# Mutations in an antibody Fv modelled against KhpA

The target is the bacterial RNA-binding protein KhpA.

Target sequence: MKELLHYIVEFLVDSPKEIQITEVKGEGTLILELAVKPDDIGKVIGREGQTVRAIRTILNAASGNTGKRVVLEILE

Starting Fv, numbered sequentially along each chain: VH: QVQLVQSGAEVKKPGSSVKVSCKVSGGNVKRFAVNWVRQAPGQGLEWMGRISLSYGTTNYAQKFQGRVTITADESTSTAYMELSSLRSEDTAVYYCARLPITYGFAIWGQGTMVTVSS VL: DIQMTQSPSSLSASVGDRVTITCQASQDIFDMLNWYQHKPGKAPNLLISDADLLHTGVPSRFSGSGSGTHFTFTISSLQPEDIATYYCQHNLDFPRVTFGQGTKLEIK

Predicted structure:
């Protein structure tokens, strides 16, 4: 899951070396905390939120095999 | 600790305009979008629009398009919402807020009462 | 626009009661639904994200469930401090933010 998110975001941002993803494990839940360079936050969100919505859709679809709910948190 | 501090209550006449300020204290107005949400007496929460300086975008709810202007000043770390052509039904508490894009914390201003009376 | 309809619009219950509020979306919003508590004279307070995730510090008597178009919010044992109006909210069509019309909860 973390690797999938990193790959997607790596394609979206201008400063891929600044990507930080932290997994926070809970009972039945995996929170992916995403930090990017501030100037790249808009590229992850996308125009009218389309990009971040697509990312959440992919993560939700991919999570069915893990038995855990995957939640995206974008750190500011 | 980031806080949103709003300007004080206002009493306005119909047909006039109001401009409410929202100062980002302990942070920077460029770090997140500032949303504006109002609640008229006996009514629910109603999103009006937002501004994102990092994105360079401003978005308005269709209901307020043409009457609302949302701006921000990075040098003073302050967002503004101006509502024109005021009517009695615009009497409400107006909030500025950081609303999470996904999972995350919400931060709300204390609210600004705007009363429109003849 | 994706409409949100809450039911009931208001209700009265006794301390200790189980309270259930529902929210219906006009289109599939997956799990992208939040629940807010709004007490008179205070700013709204985010209780639940993504249909069922309690925020830190929110009492465990609050819970949420659902996906797609039908969502529920439950208070397992109503307390006097739970007097508030409760809103569901989604932002599937970001940057737009949509609140339900609210459910006013009173204590008998």
């Amino acid at each position: 899951m973390k690797e999938l998110l990193h790959y997607i975001v790596e394609f979206l941002v201008d400063s891929p070396k600044e990507i930080q993803i932290t997994e926070v494990k809970g009972e039945g839940t995996l929170i992916l905390e995403l930090a990017v360079k501030p100037d790249d936050i808009g590229k992850v969100i996308g125009r009218e939120g389309q990009t971040v919505r697509a990312i959440r859709t992919i993560l939700n679809a991919a999570s069915g095999n893990t038995g855990k709910r995957v939640v995206l948190e974008i750190l500011e | 600790q980031v806080q949103l501090v709003q300007s004080g209550a206002e009493v306005k006449k119909p047909g006039s305009s109001v401009k409410v300020s929202c100062k980002v204290s302990g942070g920077n107005v460029k770090r997140f979008a500032v949303n504006w949400v109002r609640q008229a007496p006996g009514q629910g929460l109603e999103w009006m629009g937002r501004i994102s300086l990092s994105y360079g975008t401003t978005n308005y709810a269709q209901k307020f398009q043409g009457r609302v202007t949302i701006t921000a000043d990075e040098s003073t770390s302050t967002a503004y919402m101006e509502l024109s052509s005021l009517r009695s039904e615009d009497t409400a508490v107006y909030y500025c807020a950081r609303l999470p894009i996904t999972y995350g914390f919400a931060i709300w201003g204390q609210g600004t009462m705007v009363t429109v009376s003849s | 626009d994706i409409q949100m309809t809450q039911s009931p619009s208001s209700l009265s219950a006794s301390v200790g009661d189980r309270v259930t509020i529902t929210c219906q979306a006009s289109q599939d919003i997956f799990d992208m639904l939040n629940w807010y508590q709004h007490k008179p004279g205070k700013a709204p307070n985010l209780l639940i994200s993504d249909a069922d995730l309690l925020h830190t510090g929110v009492p465990s008597r609050f819970s949420g469930s659902g996906s797609g178009t039908h969502f529920t919010f439950t208070i397992s044992s109503l307390q006097p401090e739970d007097i508030a109006t409760y809103y569901c909210q989604h932002n599937l069509d970001f940057p737009r933010v949509t609140f339900g019309q609210g459910t006013k909860l009173e204590i008998k």

All structures and outcomes here come from computation, not from measurement.

## VH Y55S

The binder receives VH Y55S in CDR-H2, and the predicted outcome is a large improvement in binding. The tyrosine lies against target G42 and G46, hydrogen-bonding to the G46 backbone, whereas the serine only grazes target P38. VH R31 and S54 gain hydrogen bonds to the backbone of target V36 and E76, respectively, suggesting that the smaller side chain lets VH settle more favorably. This variant becomes the parent sequence.

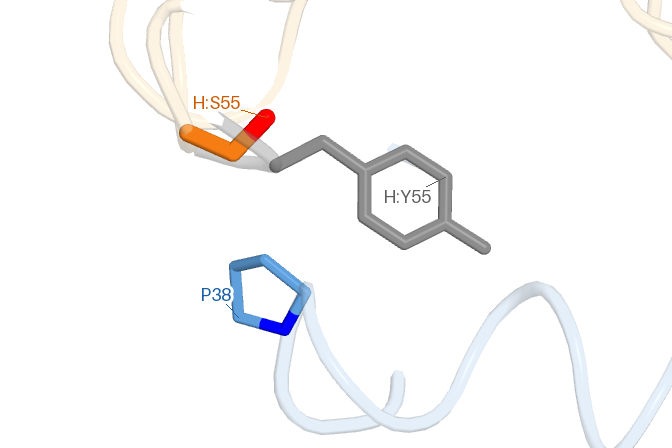
VH Y55S near target P38, with the old binder overlaid on the new pose, the old side chain gray, the new one orange and target residues blue. Only one of the repeated predictions is pictured each time, with dashes for its possible hydrogen bonds; the text follows the consensus of the predictions, so the two can differ.

## VH A33P, S55G and Y103W

The VH A33P, S55G and Y103W variant is predicted to bind much worse than the parent sequence. Proline keeps the alanine's contact with target E76, and tryptophan adds target E73 to the tyrosine's partners, I31 and V71. Glycine makes no lasting contact, and neighboring VH S54 loses its hydrogen bond. Altered backbone flexibility may contribute, but the mutations cannot be separated.

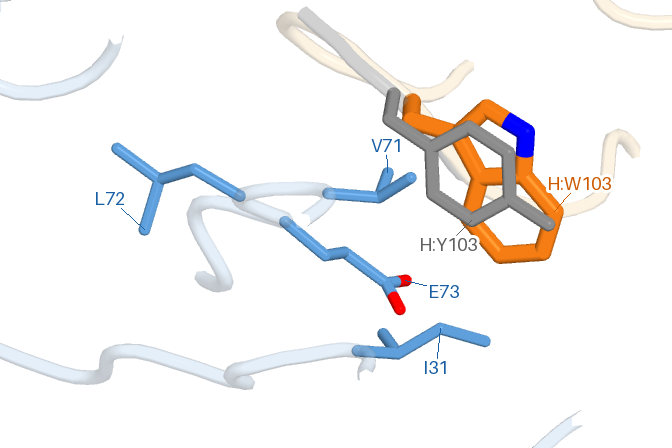
VH Y103W with target I31, V71, L72 and E73.

## VH Y103L and VL L92F

With VH Y103L and VL L92F, predicted affinity falls sharply. Leucine preserves the CDR-H3 contacts with target I31 and V71 and adds a backbone hydrogen bond to E73, while the VL side chain trades target E48 for R53. Packing is lost between VH I101 and target I45, VL F30 and target R53, and VL L53 and target V71, which may outweigh the gains.

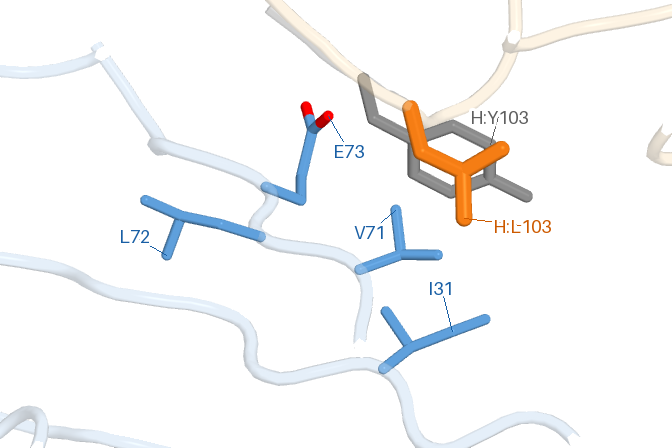
VH Y103L with target I31, V71, L72 and E73.

## VH S55Y, VL M32Y and VL F94D

Introducing VH S55Y, VL M32Y and VL F94D brings a large decline in predicted binding. The restored VH tyrosine covers target G42, G46 and R47, and VL Y32 reaches target R56 as well as R53. VL D94 replaces a hydrophobic contact on target I45 with a negative charge near E48, a likely repulsion. The pose moves, breaking the salt bridges from VH R50 and R98 to target E76 and E73.

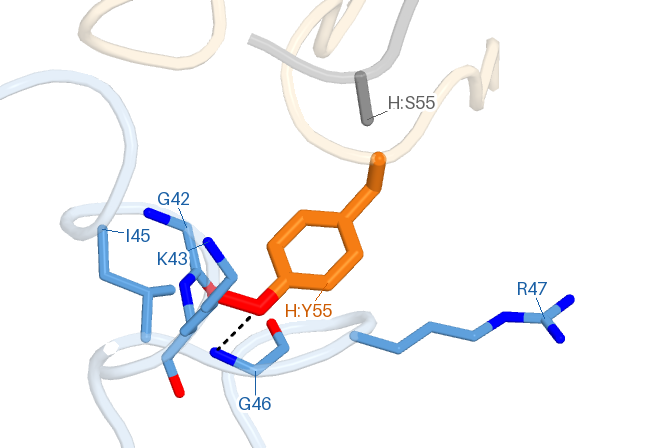
VH S55Y near target G42, G46 and R47, with the old binder overlaid on the new pose.

## VH G104K

The VH G104K variant is a much poorer predicted binder than the parent sequence. Where glycine only brushes target E73, lysine rests against it and forms a salt bridge with target E33. However, VH R98 loses its salt bridge to target E73, and VH S54 its hydrogen bond to E76. Lysine suits this acidic patch in charge, but may disturb a better arrangement of CDR-H3.

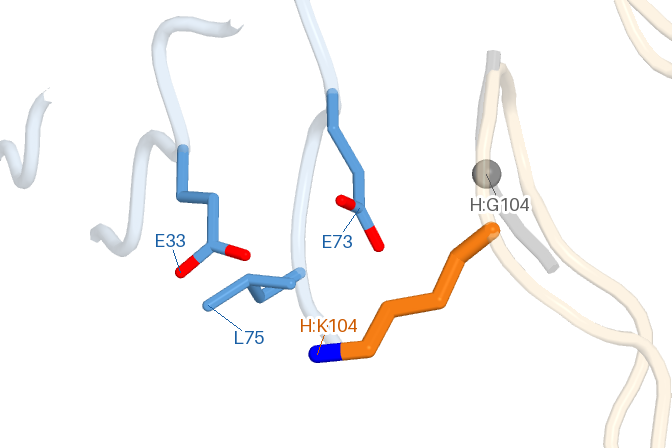
VH G104K with target E33, E73 and L75.

## VH R31Y and VL F30Y

With VH R31Y and VL F30Y, modelled affinity rises. The CDR-H1 arginine touches target E76 and hydrogen-bonds to the V36 backbone; its replacement lies across target V36, K37 and P38 and hydrogen-bonds to E18. Tyrosine plausibly suits this site by combining a flat ring with a polar tip. VL position 30 stays against target R53, while in CDR-H3, VH I101 gains target I41 and VH T102 bonds to the target I74 backbone. Neither mutation is tested alone, and both enter the parent sequence.

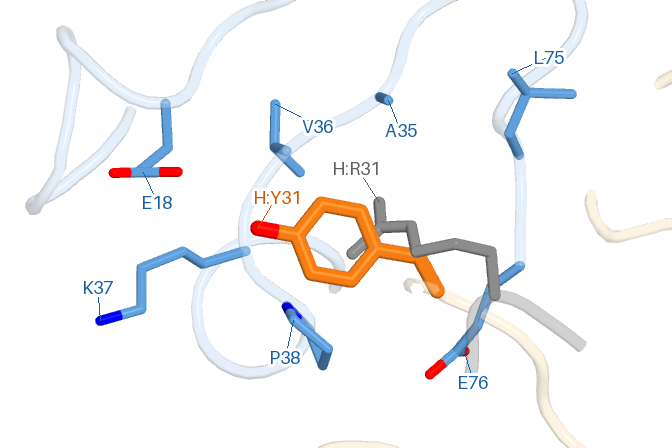
VH R31Y with target E18, V36, K37, P38 and E76.

## VH L99K

The mutation VH L99K leads to a steep decline in computed binding. Leucine makes marginal contact with target E76, and lysine finds no stable partner. VH Y31 slips from target V36 and P38 toward A35 and L75, so the effect is probably indirect, perhaps through the shape of CDR-H3.

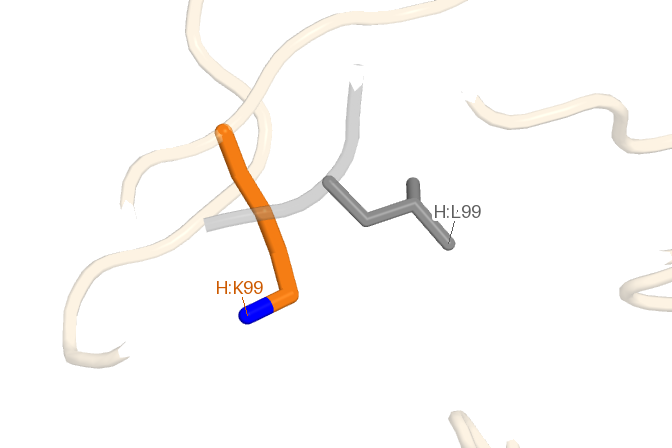
VH L99K, with no target residue close enough to draw.

## VH R50M, VH Y103S and VL Y30F

The VH R50M, VH Y103S and VL Y30F variant is expected to bind far less well than the parent sequence. Methionine cannot maintain the arginine's salt bridge to target E76. Serine hydrogen-bonds to the target L72 backbone but gives up the ring's packing against I31, V71 and E73. VL F30 still meets target R53. Either VH loss could account for the result.

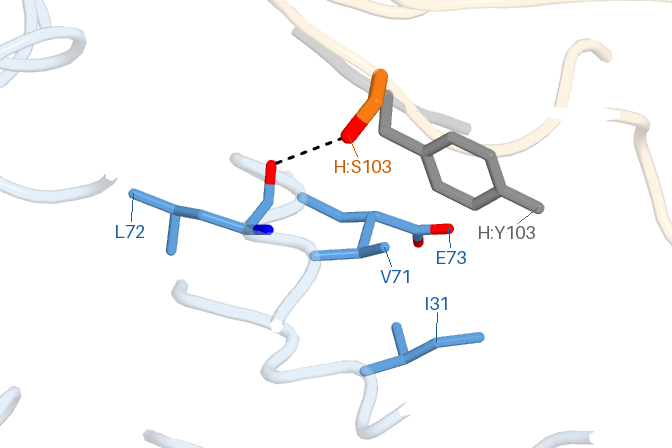
VH Y103S with target I31, V71, L72 and E73.

## VH Y31D and I101L

With VH Y31D and I101L, predicted affinity drops steeply. Aspartate abandons the tyrosine's contacts with target E18 and V36–P38 and only skims E76. Leucine keeps target I74 and gains E76, but leaves I41 and I45. The hydrophobic patch may favor the branching of isoleucine, although the loss of the tyrosine confounds this reading.

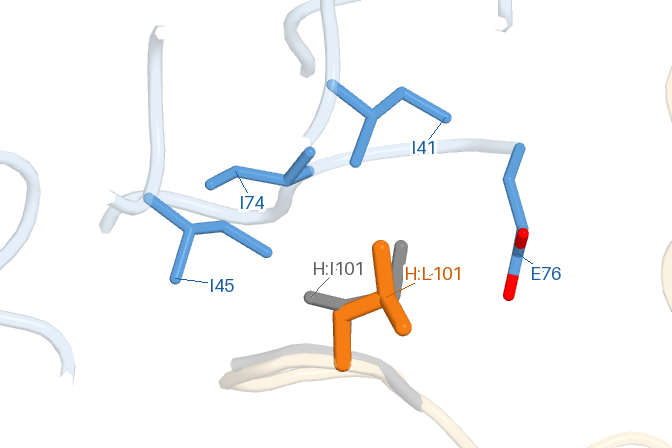
VH I101L with target I41, I45, I74 and E76.

## VH F105R, VL M32H and VL D50E

Combining VH F105R, VL M32H and VL D50E improves predicted binding. Histidine retains the methionine's packing against target R53 and adds a hydrogen bond to it. Aspartate pairs with target R56, whereas the longer glutamate forms salt bridges with both R56 and R69. VH position 105 remains peripheral to target E73. A closer match to the target's arginines is a plausible explanation, though no mutation is isolated. All three join the parent sequence.

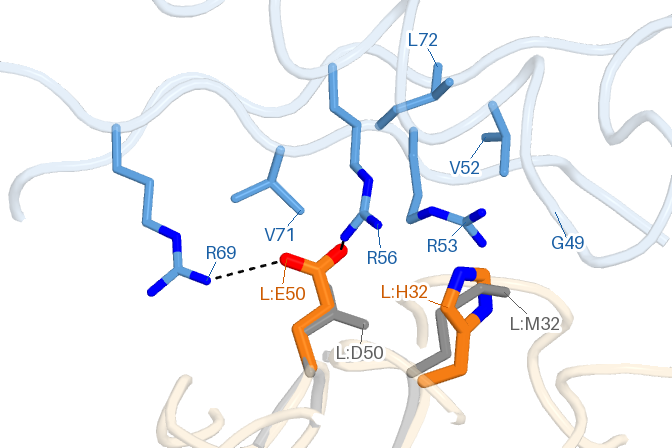
VL M32H and D50E with target R53, R56 and R69.

## VH A33N, I101F and T102Q

The VH A33N, I101F and T102Q variant is a far weaker predicted binder than the parent sequence. Asparagine adds a hydrogen bond to target E76, but phenylalanine exchanges target I41 and I45 for V52 and E73. Glutamine bonds to target R56 and E73, giving up the threonine's hydrogen bonds to the L72 and I74 backbone. The larger residues may unseat CDR-H3 from this strand.

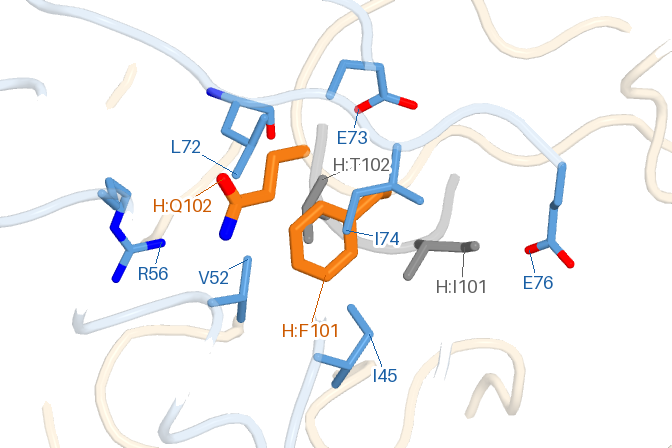
VH I101F and T102Q with target I45, V52, R56 and L72–I74.

## VH L99Y

Making the mutation VH L99Y lowers modelled affinity greatly. The leucine's faint contact with target E76 disappears, and VH T102 loses its packing and hydrogen bond with target I74. As with lysine, the replacement has no steady target partner, again suggesting that leucine supports the loop.

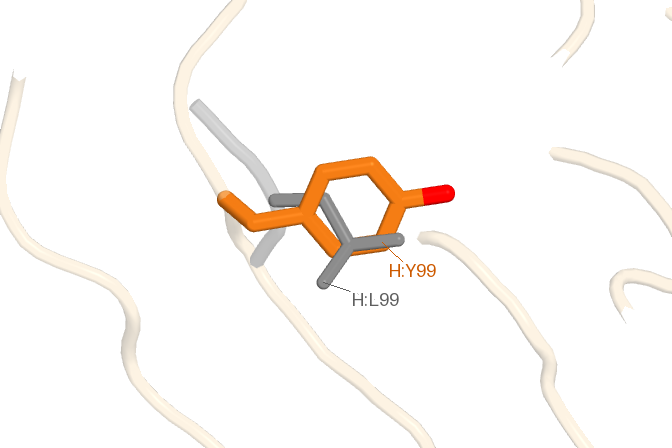
VH L99Y, with no target residue near enough to show.

## VH F32Y, VL H32F and VL E50D

The binder takes VH F32Y, VL H32F and VL E50D, and predicted binding declines markedly. VH position 32 still only grazes target E76, but neighboring VH Y31 loses target E18, V36 and K37. VL F32 touches target V52 and R53 without the histidine's hydrogen bond, and VL D50 pairs with target R56 but not R69. Any of these losses could contribute.

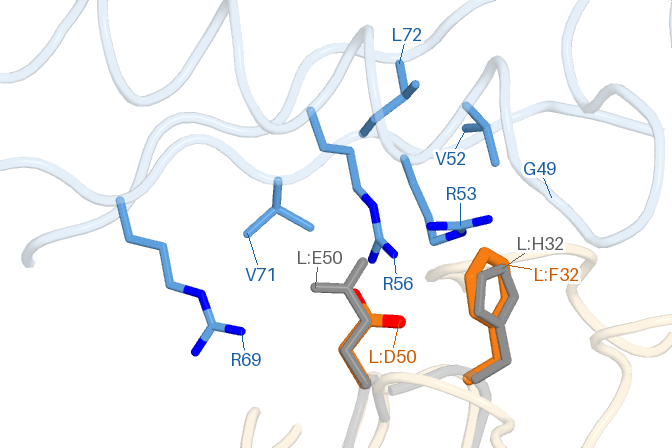
VL H32F and E50D with target V52, R53, R56 and R69.

## VH T57I and VL Y30I

The VH T57I and VL Y30I variant is computed to bind much worse than the parent sequence. VH position 57 remains marginal to target D39, and VL position 30 remains against target R53, so direct contacts explain little. Elsewhere, VL H32 loses its hydrogen bond to target R53, and VH T102 its hold on target I74.

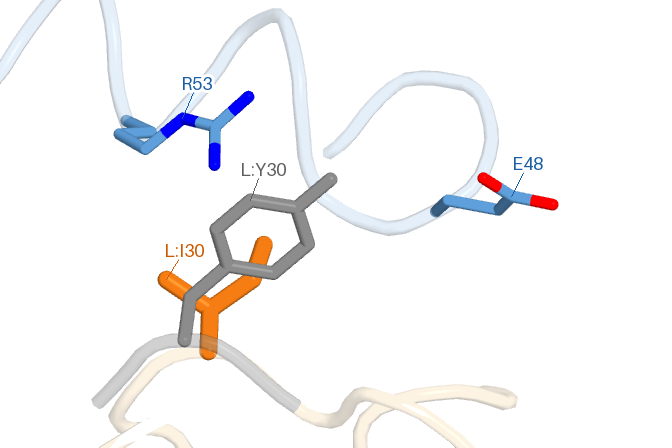
VL Y30I with target E48 and R53.

## VH I101R and VL L53Y

With VH I101R and VL L53Y, expected affinity falls substantially. VL Y53 adds target T29 to the leucine's partners, R69 and V71. Arginine keeps target I45 and makes a backbone hydrogen bond to E73, but loses I41 and I74, while VH R98 loses its bonds to target E73 and E76. A long, charged side chain probably fits this hydrophobic patch poorly.

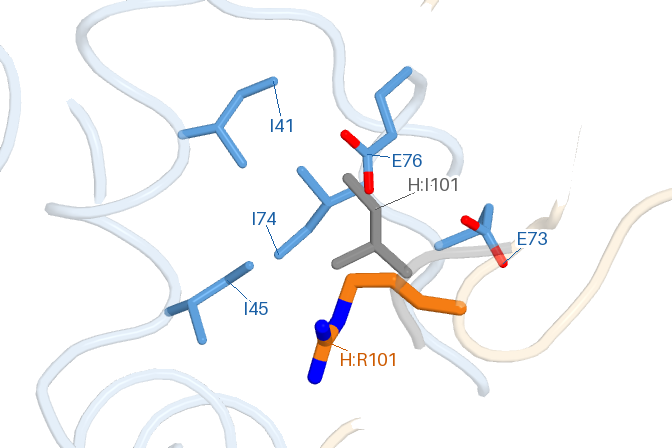
VH I101R with target I41, I45, E73, I74 and E76.

## VH Y31L and VL E50D

Applying VH Y31L and VL E50D produces a decline in predicted binding. Leucine touches target A35 and forms a main-chain hydrogen bond with E76, but lacks the tyrosine's contacts with E18 and V36–P38. VL D50 again misses target R69. Both losses are plausible causes, and the parent sequence is retained.

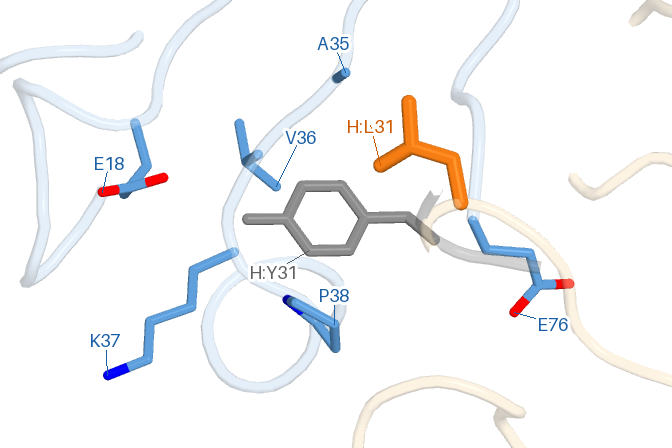
VH Y31L with target E18, A35, V36–P38 and E76.

## Final design and interface preferences

The best design carries VH R31Y, Y55S and F105R with VL F30Y, M32H and D50E. It has a confidently modelled interface and is predicted to bind far better than the starting Fv.

Final sequence: VH: QVQLVQSGAEVKKPGSSVKVSCKVSGGNVKYFAVNWVRQAPGQGLEWMGRISLSSGTTNYAQKFQGRVTITADESTSTAYMELSSLRSEDTAVYYCARLPITYGRAIWGQGTMVTVSS VL: DIQMTQSPSSLSASVGDRVTITCQASQDIYDHLNWYQHKPGKAPNLLISEADLLHTGVPSRFSGSGSGTHFTFTISSLQPEDIATYYCQHNLDFPRVTFGQGTKLEIK

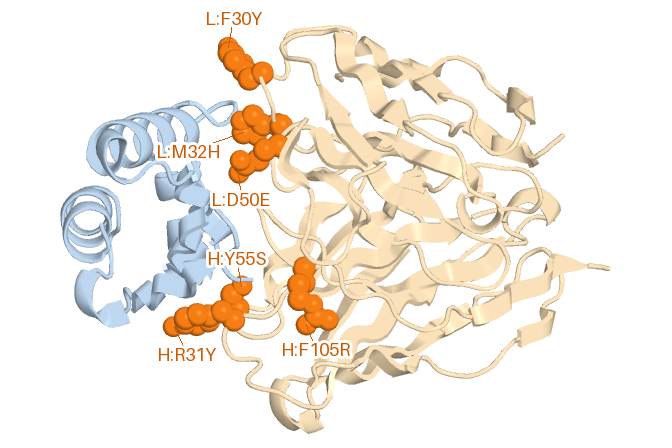
The final complex, with the target pale blue, the binder pale orange and mutated side chains as orange spheres.

The predictions favor hydrophobic packing supported by complementary charges, although most preferences are inferred from combined mutations. In CDR-H3, VH I101 covers target I41, I45 and I74, the small polar VH T102 bonds to the target L72 and I74 backbone, and aromatic VH Y103 rests on target I31 and V71. Hydrophobic VL L53 and F94 extend this packing.

Target E76 and E73 suit basic partners, VH R50 and R98, while target R56 and R69 suit acidic ones, VL D31, E50 and D52. Polar rings are favored at VL positions 30 and 32 against target R53, and at VH position 31 against target E18 and V36–P38. VH position 55 favors serine over tyrosine.

The predictions argue against replacing VH L99 or G104, despite their minimal target contact, against a negative charge near target E48, and against gaining new contacts at the expense of the CDR-H3 fit.